# Antibody side chains at a bacterial toxin surface

The target, a bacterial toxin, presents hydrophobic side chains interspersed with acidic ones. A binder has to displace water from the first kind without leaving the second buried and unpaired. All structures and binding outcomes here come from computation, and none has been measured.

Target: MTGPEIEFEWDDAKSDACFEERGFDFEYAAQIFLGPVLQKPDDRKEYGEPRIRAAGLIEGIPFMVVYTVRGTCLRIISARKMHRKEWIKWQN

Starting antibody Fv: VH: QVQLQQSGPRLVRPSQTLSLTCAISGDSVDSDSGEWSWIRQSPSRGLEWLGRTLYFFKWFDDYAVSVKSRITVNPDTSRNQFTLQLNSVTPEDTALYYCARGPGYRAEVFGGLDYWGQGTLVTVSS VL: QSALTQPASVSGSPGQSITISCTGTSSKKYRIFKVSWYQQHPDKAPKVLLYEVSKRPSGVSSRFSGSKSGNTASLTISGLQAEDQADYHCSSPFPGNPGVFGGGTKLTVL

HC and LC mark the binder's heavy and light chains, each numbered sequentially. Every variant is made from the baseline, the best design up to that point.

## HC loop H3 and LC loop L1

The first variant has arginine in place of HC Tyr105, whose contacts are unknown because the starting design cannot be placed reliably on the toxin. The change increases predicted affinity and is carried forward. Arginine lies against target Gly35 and Pro36, and its flexible stem may help this version of H3 settle.

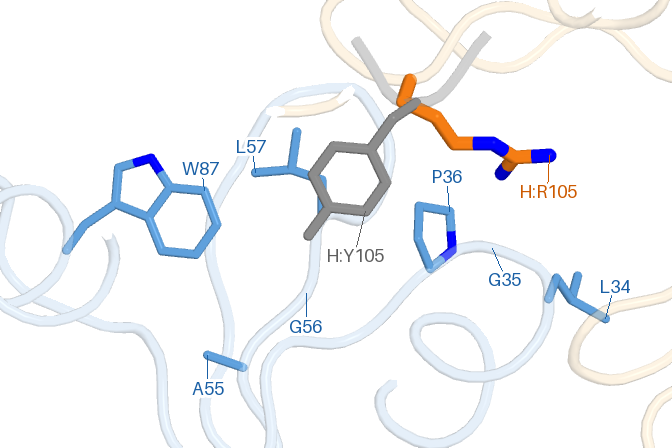
Arginine (orange) in place of HC Tyr105 (gray), with target Gly35, Pro36 and nearby residues (blue). Each close-up shows one of several predicted models, with close polar atoms joined by dashes; the discussion ignores those that don't recur across predictions.

Next comes valine in place of LC Ile32, which touches target Phe8, Ala30 and Leu34. Compared with the baseline, it produces about equivalent predicted binding, and isoleucine stays. Valine has no lasting contact, and the pose shifts. A new hydrogen bond from LC Thr25 to target Glu5 may offset losses that include the one from LC Lys34 to target Gln31.

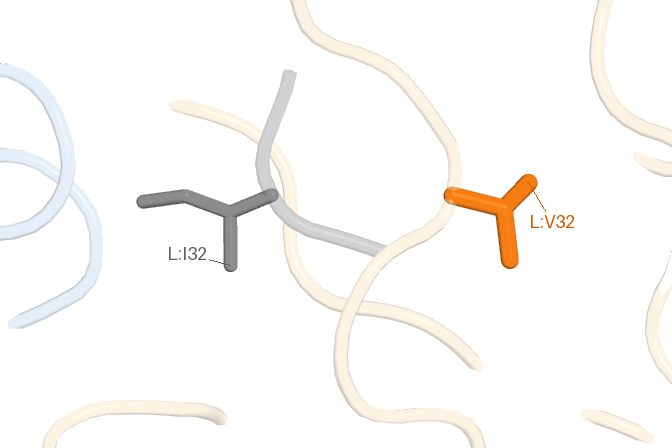
Valine in place of LC Ile32, with the old binder overlaid on the new pose and no target residue close enough to draw.

Asparagine in place of HC Arg105 shortens the side chain lying on target Gly35 and Pro36. Relative to the baseline, it is predicted to bind about the same, so arginine remains. In a shifted pose, asparagine keeps Pro36 while HC Phe60 reaches target Val37, possibly compensating.

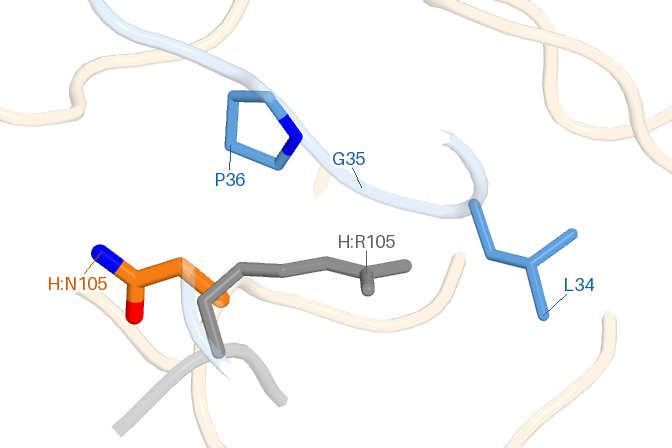
Asparagine in place of HC Arg105, beside target Leu34, Gly35 and Pro36.

## Loops around target Phe8 and Leu34

One variant combines phenylalanine in place of HC Arg105, histidine in place of LC Ser26 and tryptophan in place of LC Pro95. On the target, the arginine touches Gly35 and Pro36, the serine hydrogen-bonds to Glu7, and the proline meets Ile6 and Phe33. Our model estimates that these changes diminish binding, and they are dropped. No dependable pose emerges. Tryptophan may crowd the proline's site, but its effect is not isolated.

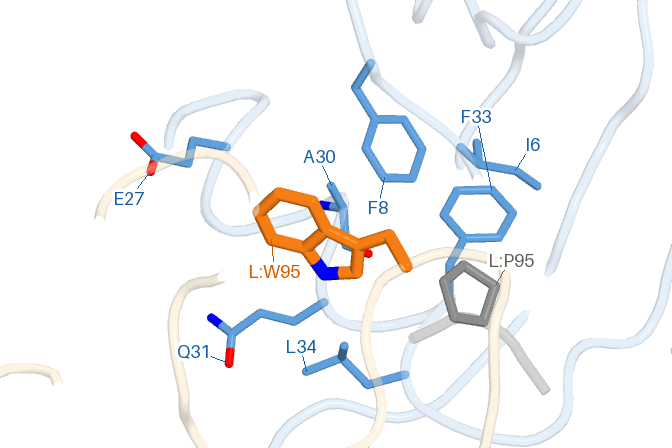
Tryptophan in place of LC Pro95, near target Ile6, Phe8, Phe33 and Leu34.

Another puts methionine in place of both HC Arg52 and HC Phe60, and leucine in place of LC Pro93. The arginine grazes target Leu34 through Pro36, the phenylalanine rests on Pro36, and the proline on Leu34. Together the changes greatly decrease predicted affinity, and the baseline holds. The binder's placement becomes uncertain, perhaps because flexible chains fit this stretch less well than rings.

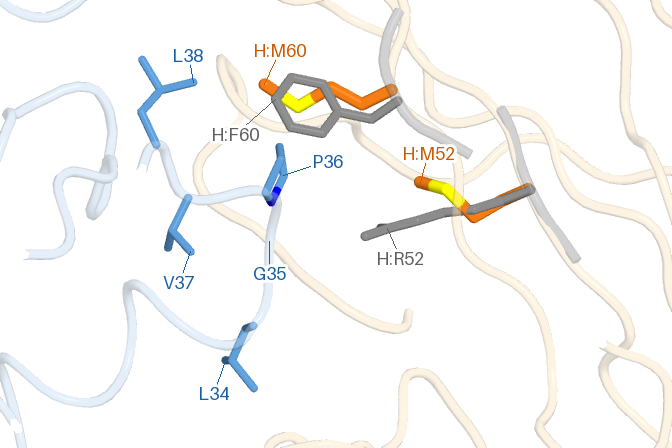
Methionine in place of HC Arg52 and HC Phe60, overlaid on the earlier pose beside target Leu34 through Leu38.

Tyrosine in place of HC Arg105, the neighbour of target Gly35 and Pro36, is paired with glycine in place of LC Tyr30. That LC residue contacts target Phe8 and Trp10 and hydrogen-bonds to Asp12 and the Phe8 backbone. Compared with the baseline, the pair produces looser predicted binding and is set aside. The pose is unresolved, though losing the L1 ring and loosening its backbone could both contribute.

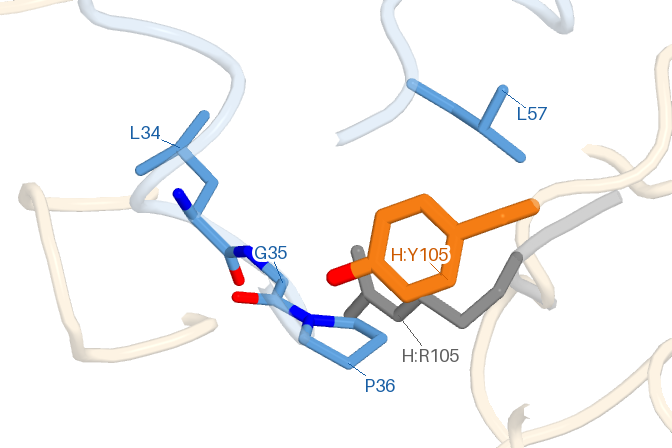
Tyrosine in place of HC Arg105, near target Leu34, Gly35, Pro36 and Leu57.

## HC loops near target Pro36, Leu57 and Glu59

Within H3, a variant has tyrosine in place of HC Arg105, arginine in place of HC Ala107 and serine in place of HC Glu108. The old arginine touches target Gly35 and Pro36, the alanine brushes Gly60, and the glutamate sits against Glu59. Relative to the baseline, this combination is predicted to bind far better, and all three changes are kept.

In the shifted pose, HC Tyr105 meets target Leu57, while the other new residues lack steady contacts. HC Val109 and LC Pro95 both gain target Leu34. Relief of repulsion between the glutamates is a plausible reason, although no variant tests it alone.

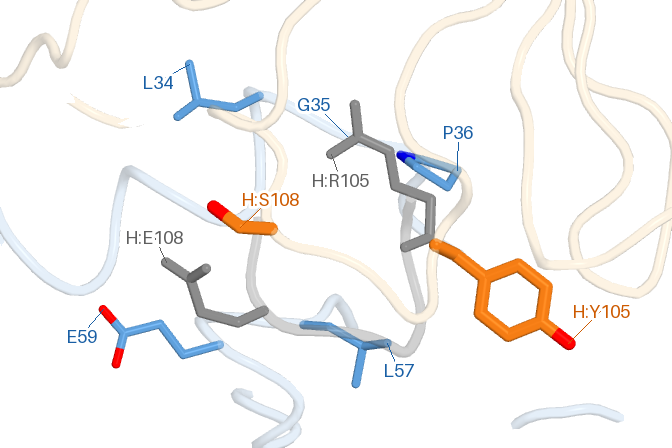
Tyrosine in place of HC Arg105 and serine in place of HC Glu108, with target Pro36, Leu57 and Glu59.

Leucine then goes in place of both HC Arg52, which skims target Leu34 and Gly35, and LC Asn97, which hydrogen-bonds to the backbone of target Gly3. Our model estimates that this sharply diminishes binding, so neither is kept. There is no trustworthy pose, but leucine side chains cannot hydrogen-bond, which may matter at either site.

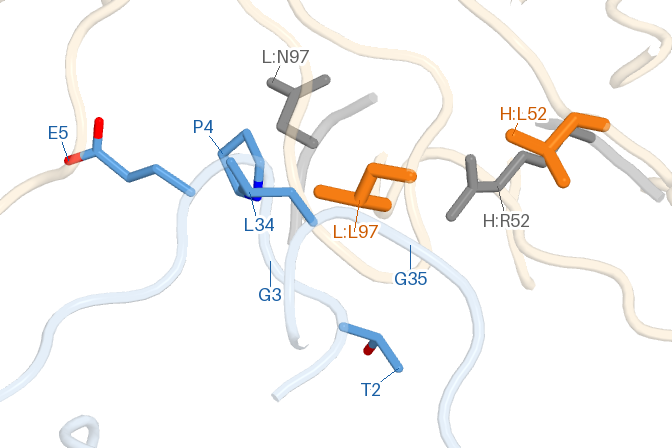
Leucine in place of LC Asn97 and HC Arg52, with target Gly3, Pro4, Leu34 and Gly35.

Methionine in place of HC Phe56 accompanies tryptophan in place of HC Val109. The phenylalanine contacts target Pro36, Leu38, Leu57 and Trp87, and the valine only Leu34. The changes increase predicted affinity, giving a new baseline.

Methionine retains the ring's partners except Leu38. Tryptophan spans target Leu34, Gly35 and Pro36 and hydrogen-bonds to the Leu57 backbone. The pose also shifts, adding L1 contacts with target Glu7, Glu9 and Trp10. The indole's broad face and NH donor seem well suited here, but either change could carry the gain.

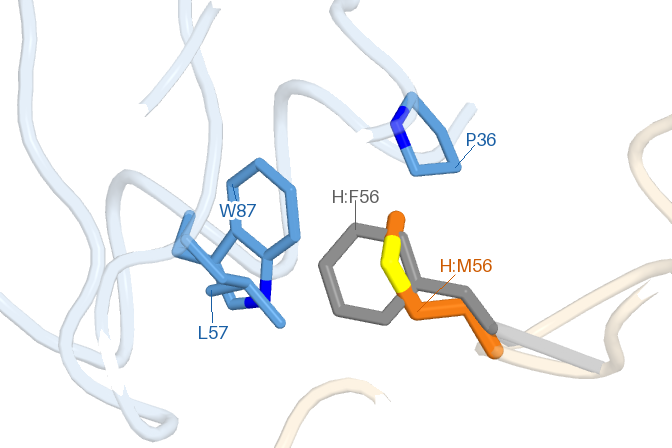
Methionine in place of HC Phe56, with the old binder overlaid on the new pose near target Pro36, Leu57 and Trp87.

The next variant has phenylalanine in place of HC Met56, which touches target Pro36, Leu57 and Trp87, and arginine in place of HC Ser108, now against target Glu59. Compared with the baseline, it produces much looser predicted binding and is discarded. Phenylalanine misses Leu57, and arginine finds no stable partner despite the nearby acid. Either may be too bulky alongside HC Trp109.

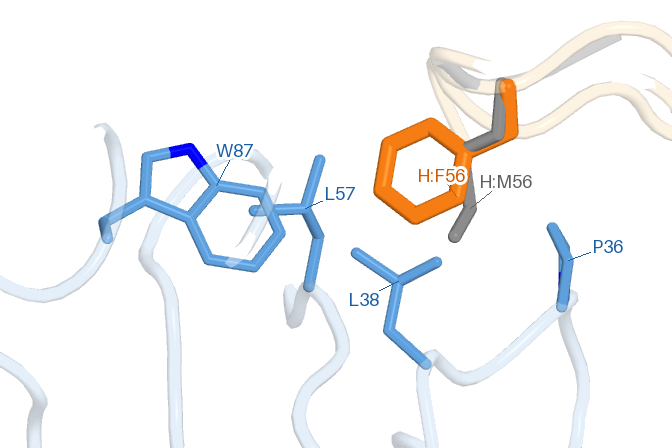
Phenylalanine in place of HC Met56, with the old binder overlaid on the new pose near target Pro36, Leu38, Leu57 and Trp87.

Tryptophan in place of HC Phe57 enlarges a ring that meets target Leu38, Trp87 and Gln91. Relative to the baseline, it is predicted to bind far worse, and phenylalanine stays. Tryptophan keeps those partners, but HC Met56 loses target Trp87 and HC Phe60 loses target Leu38. The larger ring probably displaces its neighbours.

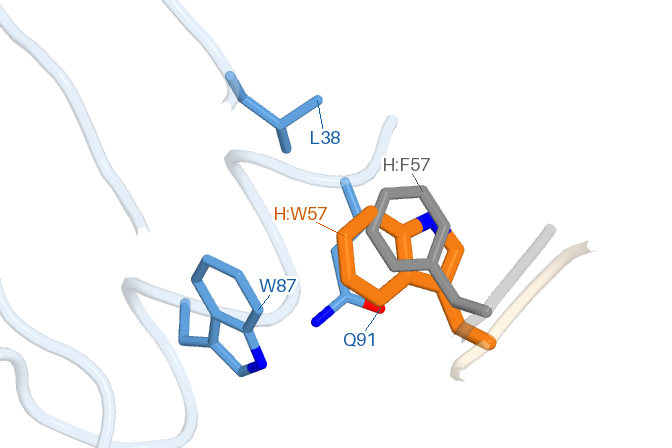
Tryptophan in place of HC Phe57, beside target Leu38, Trp87 and Gln91.

## The target's N-terminal segment and adjoining surfaces

Lysine in place of LC Arg31 alters a salt-bridge partner of target Glu5. Our model estimates essentially unchanged binding, and the baseline stands. Lysine makes no persistent contact, while LC Pro95 gains a backbone hydrogen bond with target Ile6. That bond may compensate, or the bridge may contribute little.

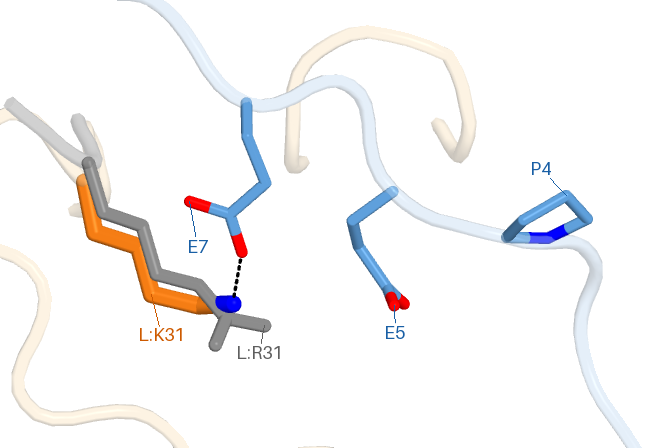
Lysine in place of LC Arg31, near target Pro4, Glu5 and Glu7.

Another variant has methionine in place of HC Phe57, arginine in place of HC Tyr105 and proline in place of LC Tyr30. On the target, the phenylalanine touches Leu38, Trp87 and Gln91, and the HC tyrosine meets Leu57 and the Gly60 backbone. The LC tyrosine covers target Phe8 through Trp10 and hydrogen-bonds to Asp12. The changes decrease predicted affinity and are not adopted. Arginine preserves its predecessor's contacts, but methionine loses Leu38 and proline keeps only Trp10, making those two the likelier causes.

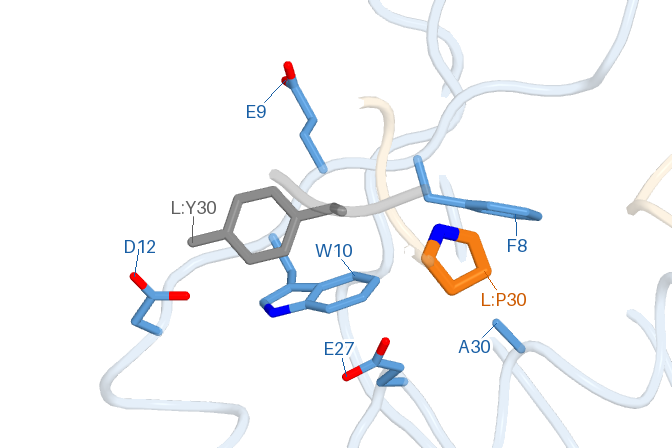
Proline in place of LC Tyr30, with target Phe8, Glu9, Trp10 and Asp12.

Tyrosine in place of HC Phe110 comes with valine in place of LC Pro95. The phenylalanine rests on target Gln31 and Leu34, and the proline on Ile6, Phe8, Phe33 and Leu34. Compared with the baseline, the pair produces looser predicted binding and is dropped. Tyrosine keeps both partners, valine trades target Leu34 for Met1, and HC Ser108 leaves target Glu59. The cost could come from burying a hydroxyl or losing proline's rigidity.

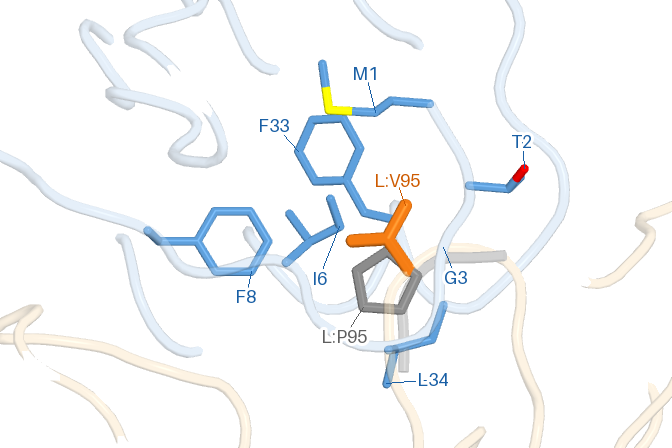
Valine in place of LC Pro95, with target Met1, Ile6, Phe8, Phe33 and Leu34.

Phenylalanine in place of HC Met56 is also tried with glycine in place of LC Tyr30. The methionine contacts target Pro36, Leu57 and Trp87, and the tyrosine Phe8 through Trp10 and Asp12. Relative to the baseline, this variant is predicted to bind far worse and is not kept. Phenylalanine holds the methionine's partners, but glycine makes only a backbone hydrogen bond with Phe8. As the pose shifts, HC Phe57 and HC Phe60 lose target Leu38, suggesting poorer packing by both chains.

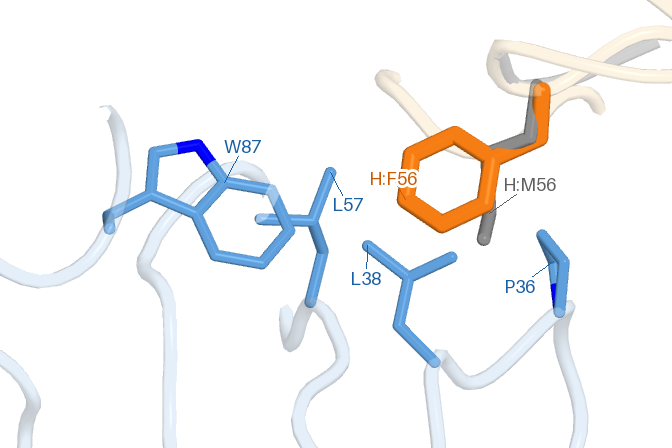
Phenylalanine in place of HC Met56, with the old binder overlaid on the new pose beside target Pro36, Leu38, Leu57 and Trp87.

## The whole interface

The best design differs from the start by HC Met56, Arg107, Ser108 and Trp109. It is predicted to bind far better than the start, with a confidently modelled interface.

Best design: VH: QVQLQQSGPRLVRPSQTLSLTCAISGDSVDSDSGEWSWIRQSPSRGLEWLGRTLYMFKWFDDYAVSVKSRITVNPDTSRNQFTLQLNSVTPEDTALYYCARGPGYRRSWFGGLDYWGQGTLVTVSS VL: QSALTQPASVSGSPGQSITISCTGTSSKKYRIFKVSWYQQHPDKAPKVLLYEVSKRPSGVSSRFSGSKSGNTASLTISGLQAEDQADYHCSSPFPGNPGVFGGGTKLTVL

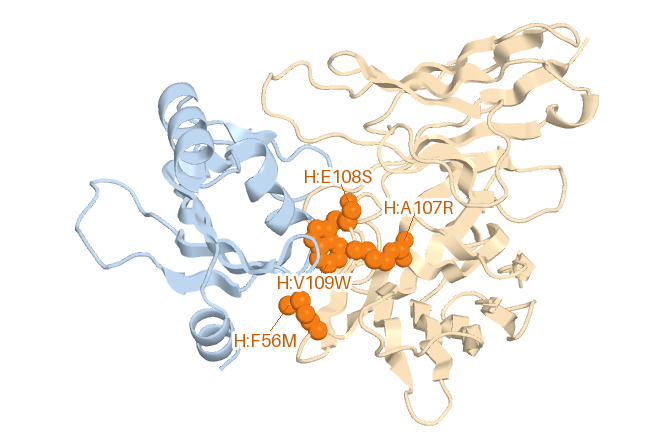
The final complex, with the target pale blue, the binder pale orange and side chains that differ from the start as orange spheres.

The predictions favor hydrophobic cover for target Leu34 through Leu38, Leu57 and Trp87, supplied by flexible HC Met56 and aromatic HC Phe57, Phe60, Tyr105, Trp109 and Phe110. Compact LC Pro93 and Pro95 adjoin this patch, while the ring of LC Tyr30 covers target Phe8 through Trp10. Hydrogen bonds join HC Arg52, Tyr105 and Trp109 to the target backbone, and LC Tyr30 to target Asp12. Beside target Glu59, a small neutral residue appears preferable at HC position 108. LC positions 31 and 32 tolerate conservative changes.

The predictions disfavor tryptophan at HC position 57. Less certainly, since these changes come in combinations, they also disfavor a charged residue at HC position 108 and the loss of HC Arg52, LC Tyr30 or those LC prolines.